# Reading an antibody interface with Gp172

The starting design is an antibody Fv whose heavy and light chains sit across a patch of acidic and hydrophobic residues on the target, Gp172.

Target sequence: MEENQIKLLLMNQRSEYLIGKVTELDEEPSILIEKCYEVTGEDTMIPFPKYSSQRDVFLTSENILSILDPTPKLLEIYNKL

Starting design: VH: QVQLQESGPGLVKPSETLSLTCTVSGFSVSGSFLHWVRQAPGKGLEWLGVIWNSRYTFYNTPFTSRLTISVDTSKNQFSLKLSSVTAADTAVYYCARLPKKRGAHWGQGTLVTVSS VL: EIVLTQSPDFQSVTPKEKVTITCRASQSVGKYLHWYQQKPDQSPKLLIKHATELMSGIPSRFSGSGSGTDFTLTINSLEAEDAATYYCQQGFSFLKTFGQGTKLEIK

Modelled complex:
């Protein structure tokens, strides 16, 4: 069941694509992304954010342009982390 | 029908711990942001903190060392503990859900007086 | 911390007049600014959410405007029952904050 919650976030006015376990919440910040990585290529990702050891991040809905399904390749790599 | 109701002692001695419980109906304390807000007599509203899903707590900066918010999912309740109280902690305490899709829901508030 | 500053702190108003209350945020809160009415010995009542969205059951004489840092609550024809304290609240950050309040009295 956890795999159905692994999403790719396209950020509004930012270049980062984020991947992680996404939960939509009932208040702002309305997006929780857990075990968060930044996608840097078709098969590469790095921990996100850069200046924190936190990998569970609350985001406002205005920061998100779209919530997408990752490619099967990205999902496979993510699940090995 | 959504309801929140505060309960707990109305009088607390200085240096002791203020303890309140919010009983919730009409929604689950699991998966909701659950807030505590207080208001000293004649003063404005002061946000204390929030808990989500029994795991994530965020406290207003002045209270980080004294405040604990917790959830009891079996009773559909959440609680506030504020340690080392003084007269400055005398206030009406509210539990609440704050605005998103369905608006806001506030308890009726309970006055807690800190006095010898 | 996002500081919300309301103006005025207090206003004495004649019935049927237009009242304007402002809220300025120390940084942008987008549209996530809410207005509450609080009467003595009552819990706050949400009037407007997301800067402009009037809540069900709230009279149409109430309206809100603004985005970012500057917000306004307007009461277009004040009625006696509108005597209360009004608060703005930002919902942009999970560390919520309230304005200091604006007390309206009827002359």
């Amino acid at each position: 069941m956890e795999e159905n919650q692994i999403k790719l976030l396209l950020m509004n006015q930012r270049s980062e694509y984020l991947i992680g376990k996404v939960t939509e919440l009932d208040e702002e910040p309305s997006i929780l992304i857990e075990k968060c990585y930044e996608v840097t290529g078709e098969d590469t990702m790095i921990p996100f954010p850069k200046y924190s050891s936190q990998r569970d991040v609350f985001l406002t809905s205005e920061n998100i342009l779209s919530i997408l399904d990752p490619t099967p390749k990205l999902l496979e790599i993510y699940n090995k982390l | 029908q959504v309801q929140l109701q505060e309960s707990g002692p109305g009088l607390v001695k200085p240096s002791e711990t203020l303890s309140l419980t919010c009983t919730v109906s009409g929604f689950s304390v699991s998966g909701s942001f659950l807030h505590w807000v207080r208001q000293a007599p004649g003063k404005g509203l002061e946000w204390l903190g929030v808990i989500w899903n029994s795991r994530y707590t965020f406290y207003n900066t002045p209270f980080t060392s004294r405040l604990t918010i917790s959830v009891d999912t079996s009773k559909n309740q959440f609680s506030l503990k504020l340690s080392s109280v003084t007269a400055a902690d005398t206030a009406v305490y509210y539990c609440a859900r704050l605005p998103k899709k369905r608006g806001a829901h506030w308890g009726q508030g309970t006055l807690v007086t800190v006095s010898s | 911390e996002i500081v919300l500053t309301q103006s005025p702190d207090f206003q004495s108003v004649t019935p049927k007049e237009k009242v304007t209350i402002t809220c300025r945020a120390s940084q942008s809160v987008g549209k996530y600014l809410h207005w509450y009415q609080q009467k003595p010995d009552q819990s706050p009542k949400l009037l407007i959410k997301h800067a402009t969205e009037l809540m069900s059951g709230i009279p149409s004489r109430f309206s809100g405007s603004g985005s970012g840092t500057d917000f306004t609550l307007t009461i277009n024809s004040l009625e006696a029952e509108d005597a209360a304290t009004y608060y703005c609240q930002q919902g942009f950050s999970f560390l919520k904050t309230f304005g200091q309040g604006t007390k309206l009295e009827i002359k």

Every structure here is predicted, and every binding outcome is inferred from those structures rather than measured. Numbering runs sequentially along each chain, without an antibody scheme.

Heavy Phe33, His35 and CDR-H3 meet the target loop around Asp26 and Glu27. In CDR-H2, heavy Trp52, Arg55 and Tyr56 face the strands bearing target Thr23, Leu32, Glu34 and Asp56. Both chains touch target Phe58, and the light chain also reaches target Glu28, Pro29 and Thr60 to Glu62. Each candidate is compared with its parent, the best design so far.

## Light G30S

Is light G30S predicted to be affinity-enhancing, affinity-reducing or neutral?

Result: About neutral in the prediction, so the parent stays. In CDR-L1, Gly30 only grazes target Glu62, while serine hydrogen-bonds to it. An added bond need not pay, since both partners give up bonds to water.

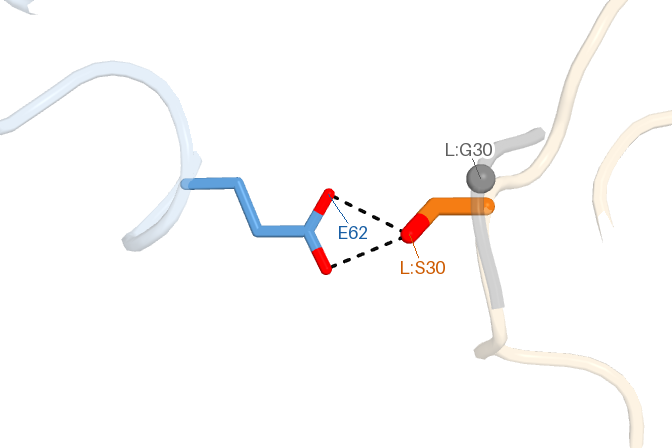
Light G30S beside target Glu62, with the old residue gray, the new one orange and the target blue. The close-ups each come from a single predicted structure, whose polar contacts are dashed; the discussion ignores those that don't recur across predictions.

## Light F94L

Does light F94L leave predicted binding increased, decreased or unchanged?

Result: Predicted binding increases, and this candidate becomes the parent. Leucine in CDR-L3 rests against target Pro29 and Phe58, just as phenylalanine does. The contacts do not explain the gain, though the smaller side chain may fit more comfortably.

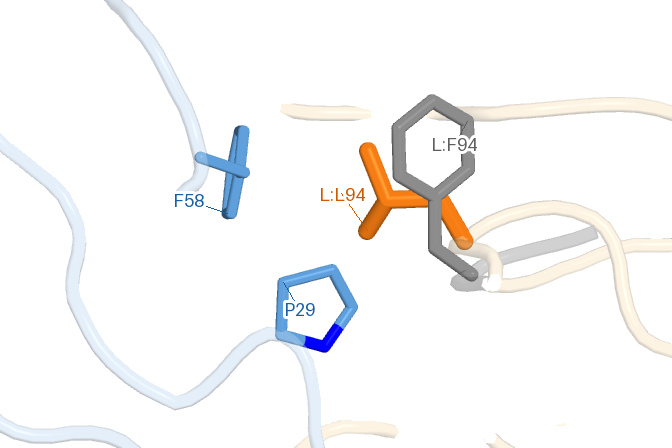
Light F94L with target Pro29 and Phe58.

## Heavy F33R

Does heavy F33R retain less predicted affinity than the parent?

Result: Yes, it is expected to retain less and is dropped. Phe33 in CDR-H1 lies against target Leu25, Glu27 and Phe58. Arginine hydrogen-bonds to the target backbone from Glu27 to Pro29 but leaves Leu25. Target Glu27 also loses its packing with heavy His35 and a backbone hydrogen bond with heavy Leu98. The new bonds apparently cannot replace an aromatic ring's fit.

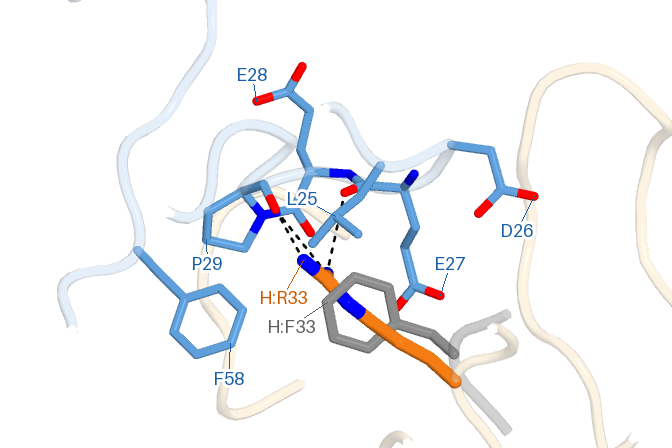
Heavy F33R with target Leu25 through Pro29 and Phe58.

## Heavy F33Y + heavy P99L + light K31R

Do these replacements enhance modelled affinity, reduce it or prove neutral?

Result: They are modelled as roughly neutral, and none is kept. Heavy Tyr33 preserves the ring's packing and adds backbone-mediated hydrogen bonds with target Asp26 and Pro29. Heavy Leu99, like proline, skims target Glu27, and now Asp26 too. Light Arg31 loses lysine's faint touch on target Glu62.

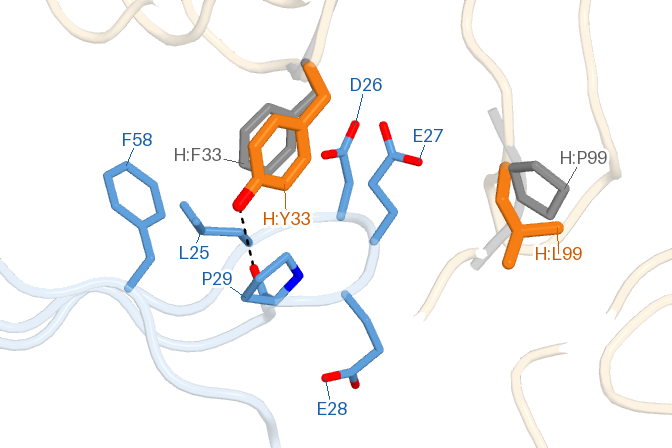
Heavy F33Y + heavy P99L with target Leu25 through Pro29 and Phe58.

## Heavy K100G

Does computed binding rise, fall or hold with heavy K100G?

Result: Computed binding rises, giving a new parent. Lys100 in CDR-H3 presses against target Asp26, Glu27 and Ser30, whereas glycine hardly reaches the target. Its neighbours take over at Asp26: heavy Lys101 gains packing and a backbone-to-backbone hydrogen bond, and heavy Arg102 a salt bridge. Glycine's small size and flexibility probably let the loop settle around this aspartate.

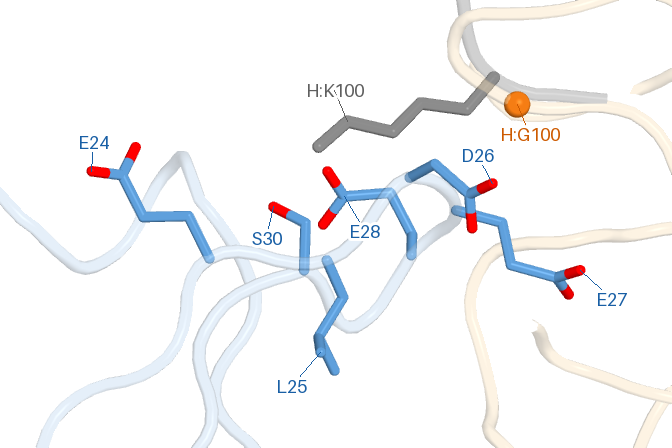
Heavy K100G with target Glu24 through Glu28 and Ser30.

## Heavy S32Y + light G30S + light F92L

Is this candidate expected to hold less affinity than the parent?

Result: No, it is predicted to hold more, and all three replacements carry forward. Heavy Tyr32 leans on target Asp26, where serine has no stable contact, and heavy Lys101 and Arg102 gain backbone hydrogen bonds to that residue. Light Ser30 adds its bond to target Glu62, and light Leu92 takes over phenylalanine's packing against target Thr60. Enclosing Asp26 may help, but no single replacement can claim the gain.

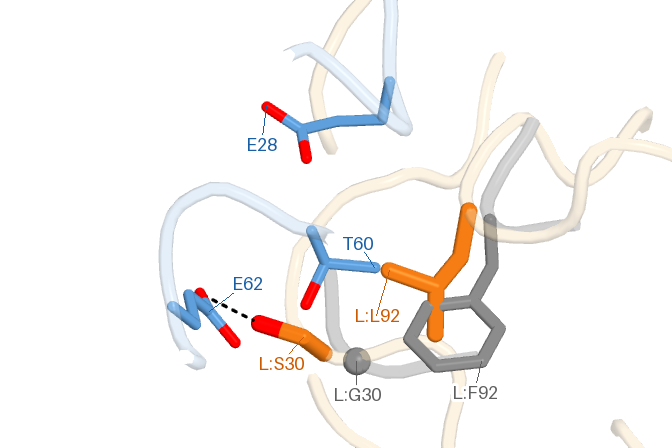
Light F92L + light G30S with target Glu28, Thr60 and Glu62.

## Heavy L98N + heavy G100H + heavy K101Y

Would you predict this CDR-H3 variant to be affinity-enhancing, affinity-reducing or neutral?

Result: Affinity-reducing in the model, so the parent stands. Heavy Asn98, like leucine, only brushes target Glu27. Heavy His100 lies more fully against target Asp26 than glycine does, but Tyr101 loses lysine's entire hold there, and heavy Arg102 loses its backbone bond and packing. That loosened grip is a plausible cause.

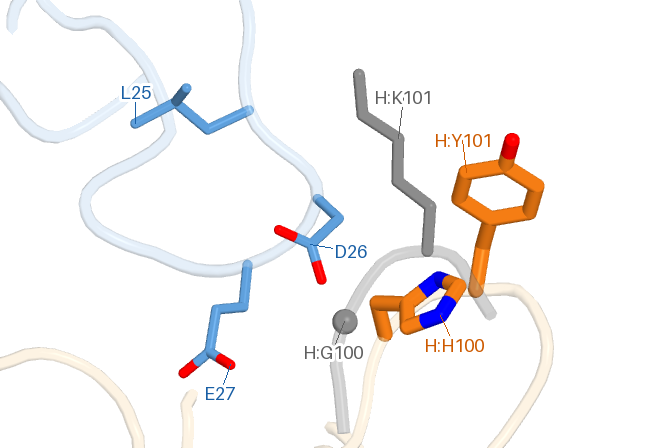
Heavy K101Y + heavy G100H with target Leu25, Asp26 and Glu27.

## Heavy Y56A + heavy G100A + light L94Y

Is predicted binding increased, decreased or unchanged by this combination?

Result: Predicted binding is greatly decreased, and the candidate is discarded. Heavy Ala56 still touches target Phe58 but gives up tyrosine's packing against Leu32 and Asp56 and its hydrogen bonds to Glu34 and Asp56. Light Tyr94 keeps target Pro29 but loses Phe58. Heavy Ala100 gains packing against target Asp26 and Glu27, while heavy Tyr32 leaves Asp26. The lost ring is a likely contributor, though its effect is not isolated.

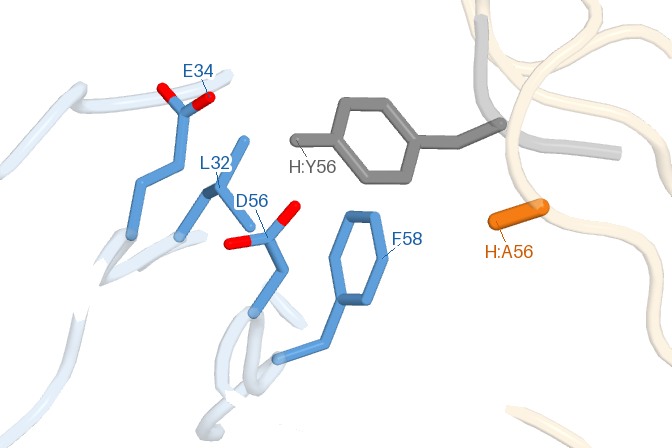
Heavy Y56A with target Leu32, Glu34, Asp56 and Phe58.

## Heavy G100H

Does heavy G100H alone retain less modelled affinity than the parent?

Result: Yes, modelled affinity is lower, and glycine stays. Histidine settles against target Asp26, and heavy Arg97 gains a salt bridge there, but heavy Lys101 and Arg102 each lose a backbone hydrogen bond to it. A side chain here seems to disturb more useful contacts next door.

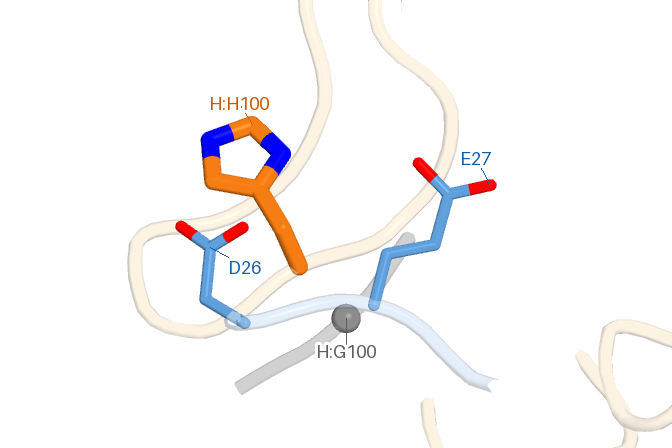
Heavy G100H with target Asp26 and Glu27.

## Heavy Y32F + heavy Y56F + heavy R102K

Is this set computed to enhance affinity, reduce it or be neutral?

Result: It is computed to be about neutral, leaving the parent in place. Both rings keep their packing, although heavy Phe56 cannot make tyrosine's hydrogen bonds to target Glu34 and Asp56. Heavy Lys102 meets target Asp26 as arginine does, while heavy Lys101 loses its packing there. The hydroxyls appear dispensable in this combination.

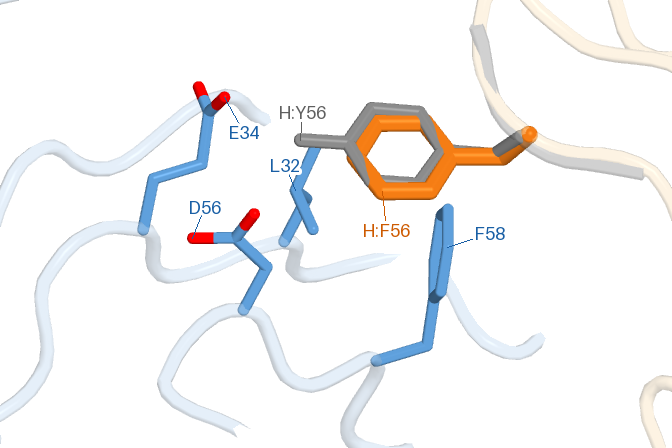
Heavy Y56F with target Leu32, Glu34, Asp56 and Phe58.

## Heavy R102K

By itself, does heavy R102K raise predicted binding, lower it or leave it unchanged?

Result: Predicted binding is essentially unchanged, and arginine stays. Either residue lies against target Asp26 and hydrogen-bonds to it through the backbone, which probably explains why they are interchangeable.

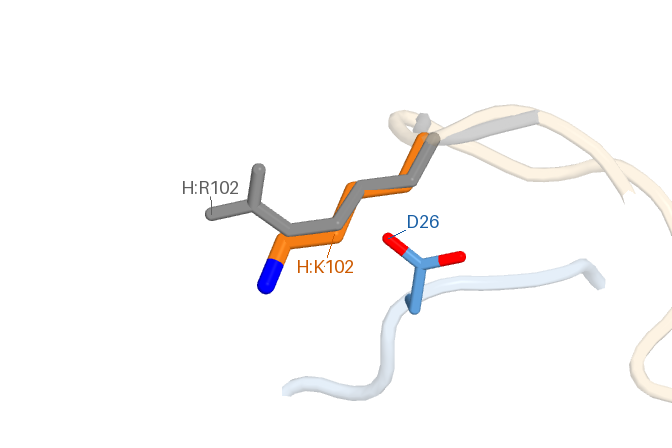
Heavy R102K with target Asp26.

## Heavy P99S

Should we expect less affinity from heavy P99S than from the parent?

Result: Yes, less is predicted, so proline remains. Both residues merely graze target Glu27. Elsewhere, light Lys96 loses the salt bridge it makes to Glu27 in the parent, while heavy Leu98 and Lys101 gain hydrogen bonds to the target loop. The cost looks indirect, and since leucine is tolerated in an earlier combination, proline's rigidity alone is an unlikely explanation.

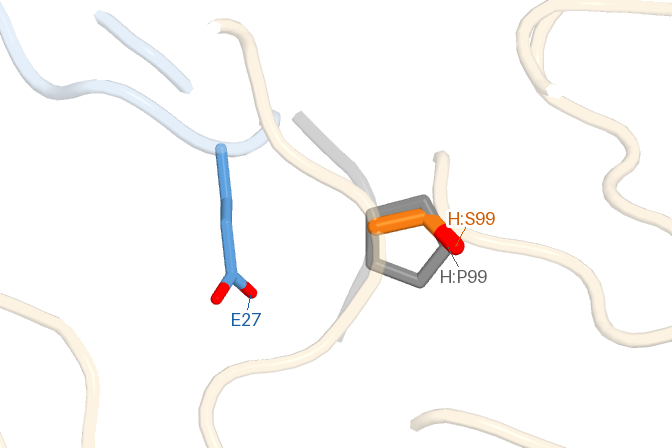
Heavy P99S with target Glu27.

## Light Y32S

In the model, is light Y32S affinity-enhancing, affinity-reducing or neutral?

Result: Close to neutral as modelled, and it is not adopted. Light Tyr32 rests on target Glu28 and Glu62 and hydrogen-bonds to Ser61, while serine keeps only a slight touch on Glu28. These contacts apparently contribute little overall.

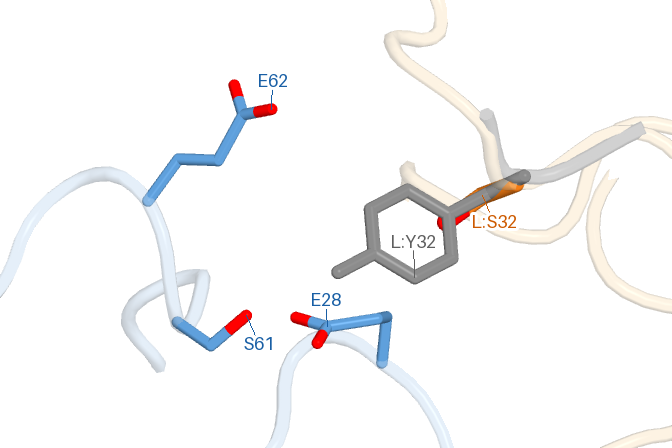
Light Y32S with target Glu28, Ser61 and Glu62.

## Heavy F33L + heavy G100S + light G91S

Does this candidate show increased, decreased or unchanged computed binding?

Result: Computed binding decreases, and the parent is kept. Heavy Leu33 holds target Leu25 and Glu27 but loses Phe58. Heavy Ser100 gains a hydrogen bond to target Asp26, and heavy Arg97 a salt bridge, yet heavy Lys101 and Arg102 again lose backbone bonds there. Light Ser91, like glycine, scarcely meets the target. Either heavy replacement could plausibly explain the decline.

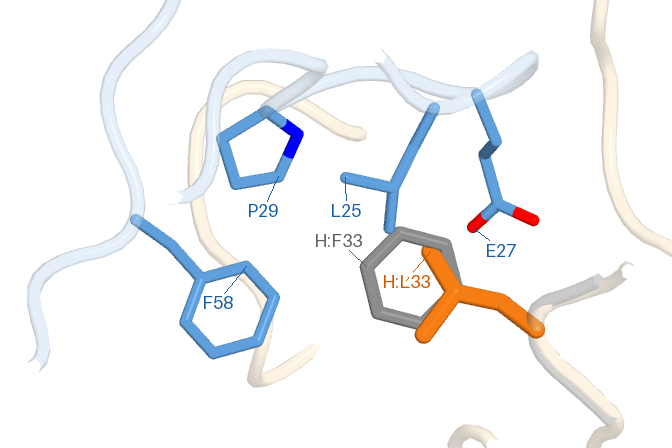
Heavy F33L with target Leu25, Glu27, Pro29 and Phe58.

## Heavy R55H + heavy G100T + light G91P

Does this combination retain less predicted affinity than the parent?

Result: Yes, far less in the prediction, and it is set aside. Heavy His55 loses arginine's salt bridges to target Glu34 and Asp56. Heavy Thr100 presses on target Asp26, while heavy Lys101 lets go of it. Light Pro91 only skims target Glu28 and Pro29. Disrupting two acidic sites together may account for the large drop.

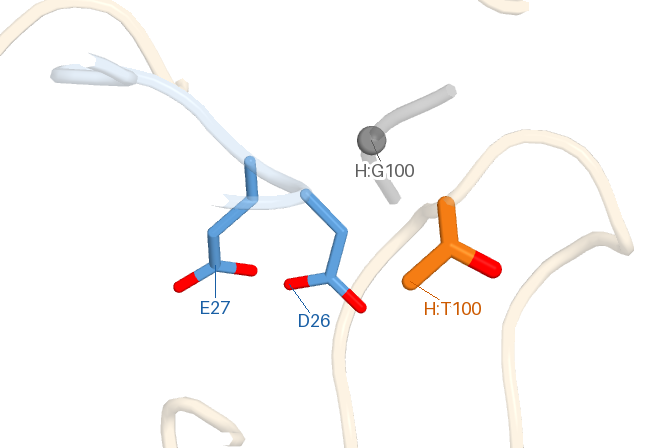
Heavy G100T with target Asp26 and Glu27.

## Light S93E

Is light S93E expected to enhance affinity, reduce it or be neutral?

Result: The prediction is about neutral, so serine stays. Either residue makes only glancing contact with target Glu28 and Pro29, perhaps too little for the added negative charge to matter. Heavy Trp52 trades target Thr23 and Leu32 for Phe58 without evident cost.

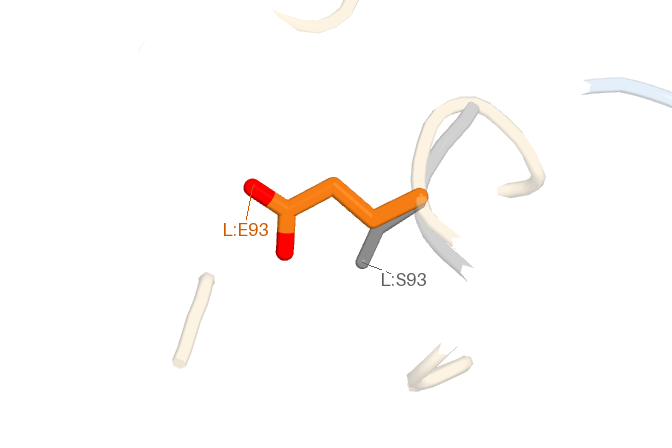
Light S93E, with no target residue near enough to draw.

## What Gp172 wants from a binder

The best design carries heavy S32Y + heavy K100G + light G30S + light F92L + light F94L. Its predicted binding is far better than the starting design's, and its interface is modelled with confidence.

Final design: VH: QVQLQESGPGLVKPSETLSLTCTVSGFSVSGYFLHWVRQAPGKGLEWLGVIWNSRYTFYNTPFTSRLTISVDTSKNQFSLKLSSVTAADTAVYYCARLPGKRGAHWGQGTLVTVSS VL: EIVLTQSPDFQSVTPKEKVTITCRASQSVSKYLHWYQQKPDQSPKLLIKHATELMSGIPSRFSGSGSGTDFTLTINSLEAEDAATYYCQQGLSLLKTFGQGTKLEIK

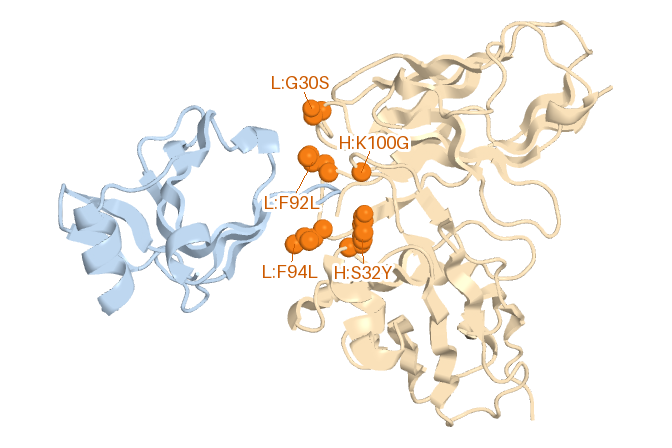
The final complex, with the target pale blue, the binder pale orange and side chains that differ from the start as orange spheres.

The predictions favor a CDR-H3 that holds target Asp26 through its backbone, with glycine at heavy 100, lysine at 101, and arginine or lysine at 102. They also favor keeping positive partners for other target acids: heavy Arg55 for Glu34 and Asp56, and light Lys96 for Glu27, although neither is tested alone.

Around target Phe58, they favor aromatic rings at heavy 33 and 56, apparently either phenylalanine or tyrosine, and leucine at light 94. A ring at heavy 32, serine at light 30 and leucine at light 92 are supported as a group, while light 32 and 93 tolerate the replacements tried.

The changes to avoid, by these predictions, are a side chain at heavy 100, serine at heavy 99 and loss of the ring at heavy 33 or, probably, heavy 56. A new hydrogen bond is no sure gain, so judge each replacement also by what its neighbours gain or lose.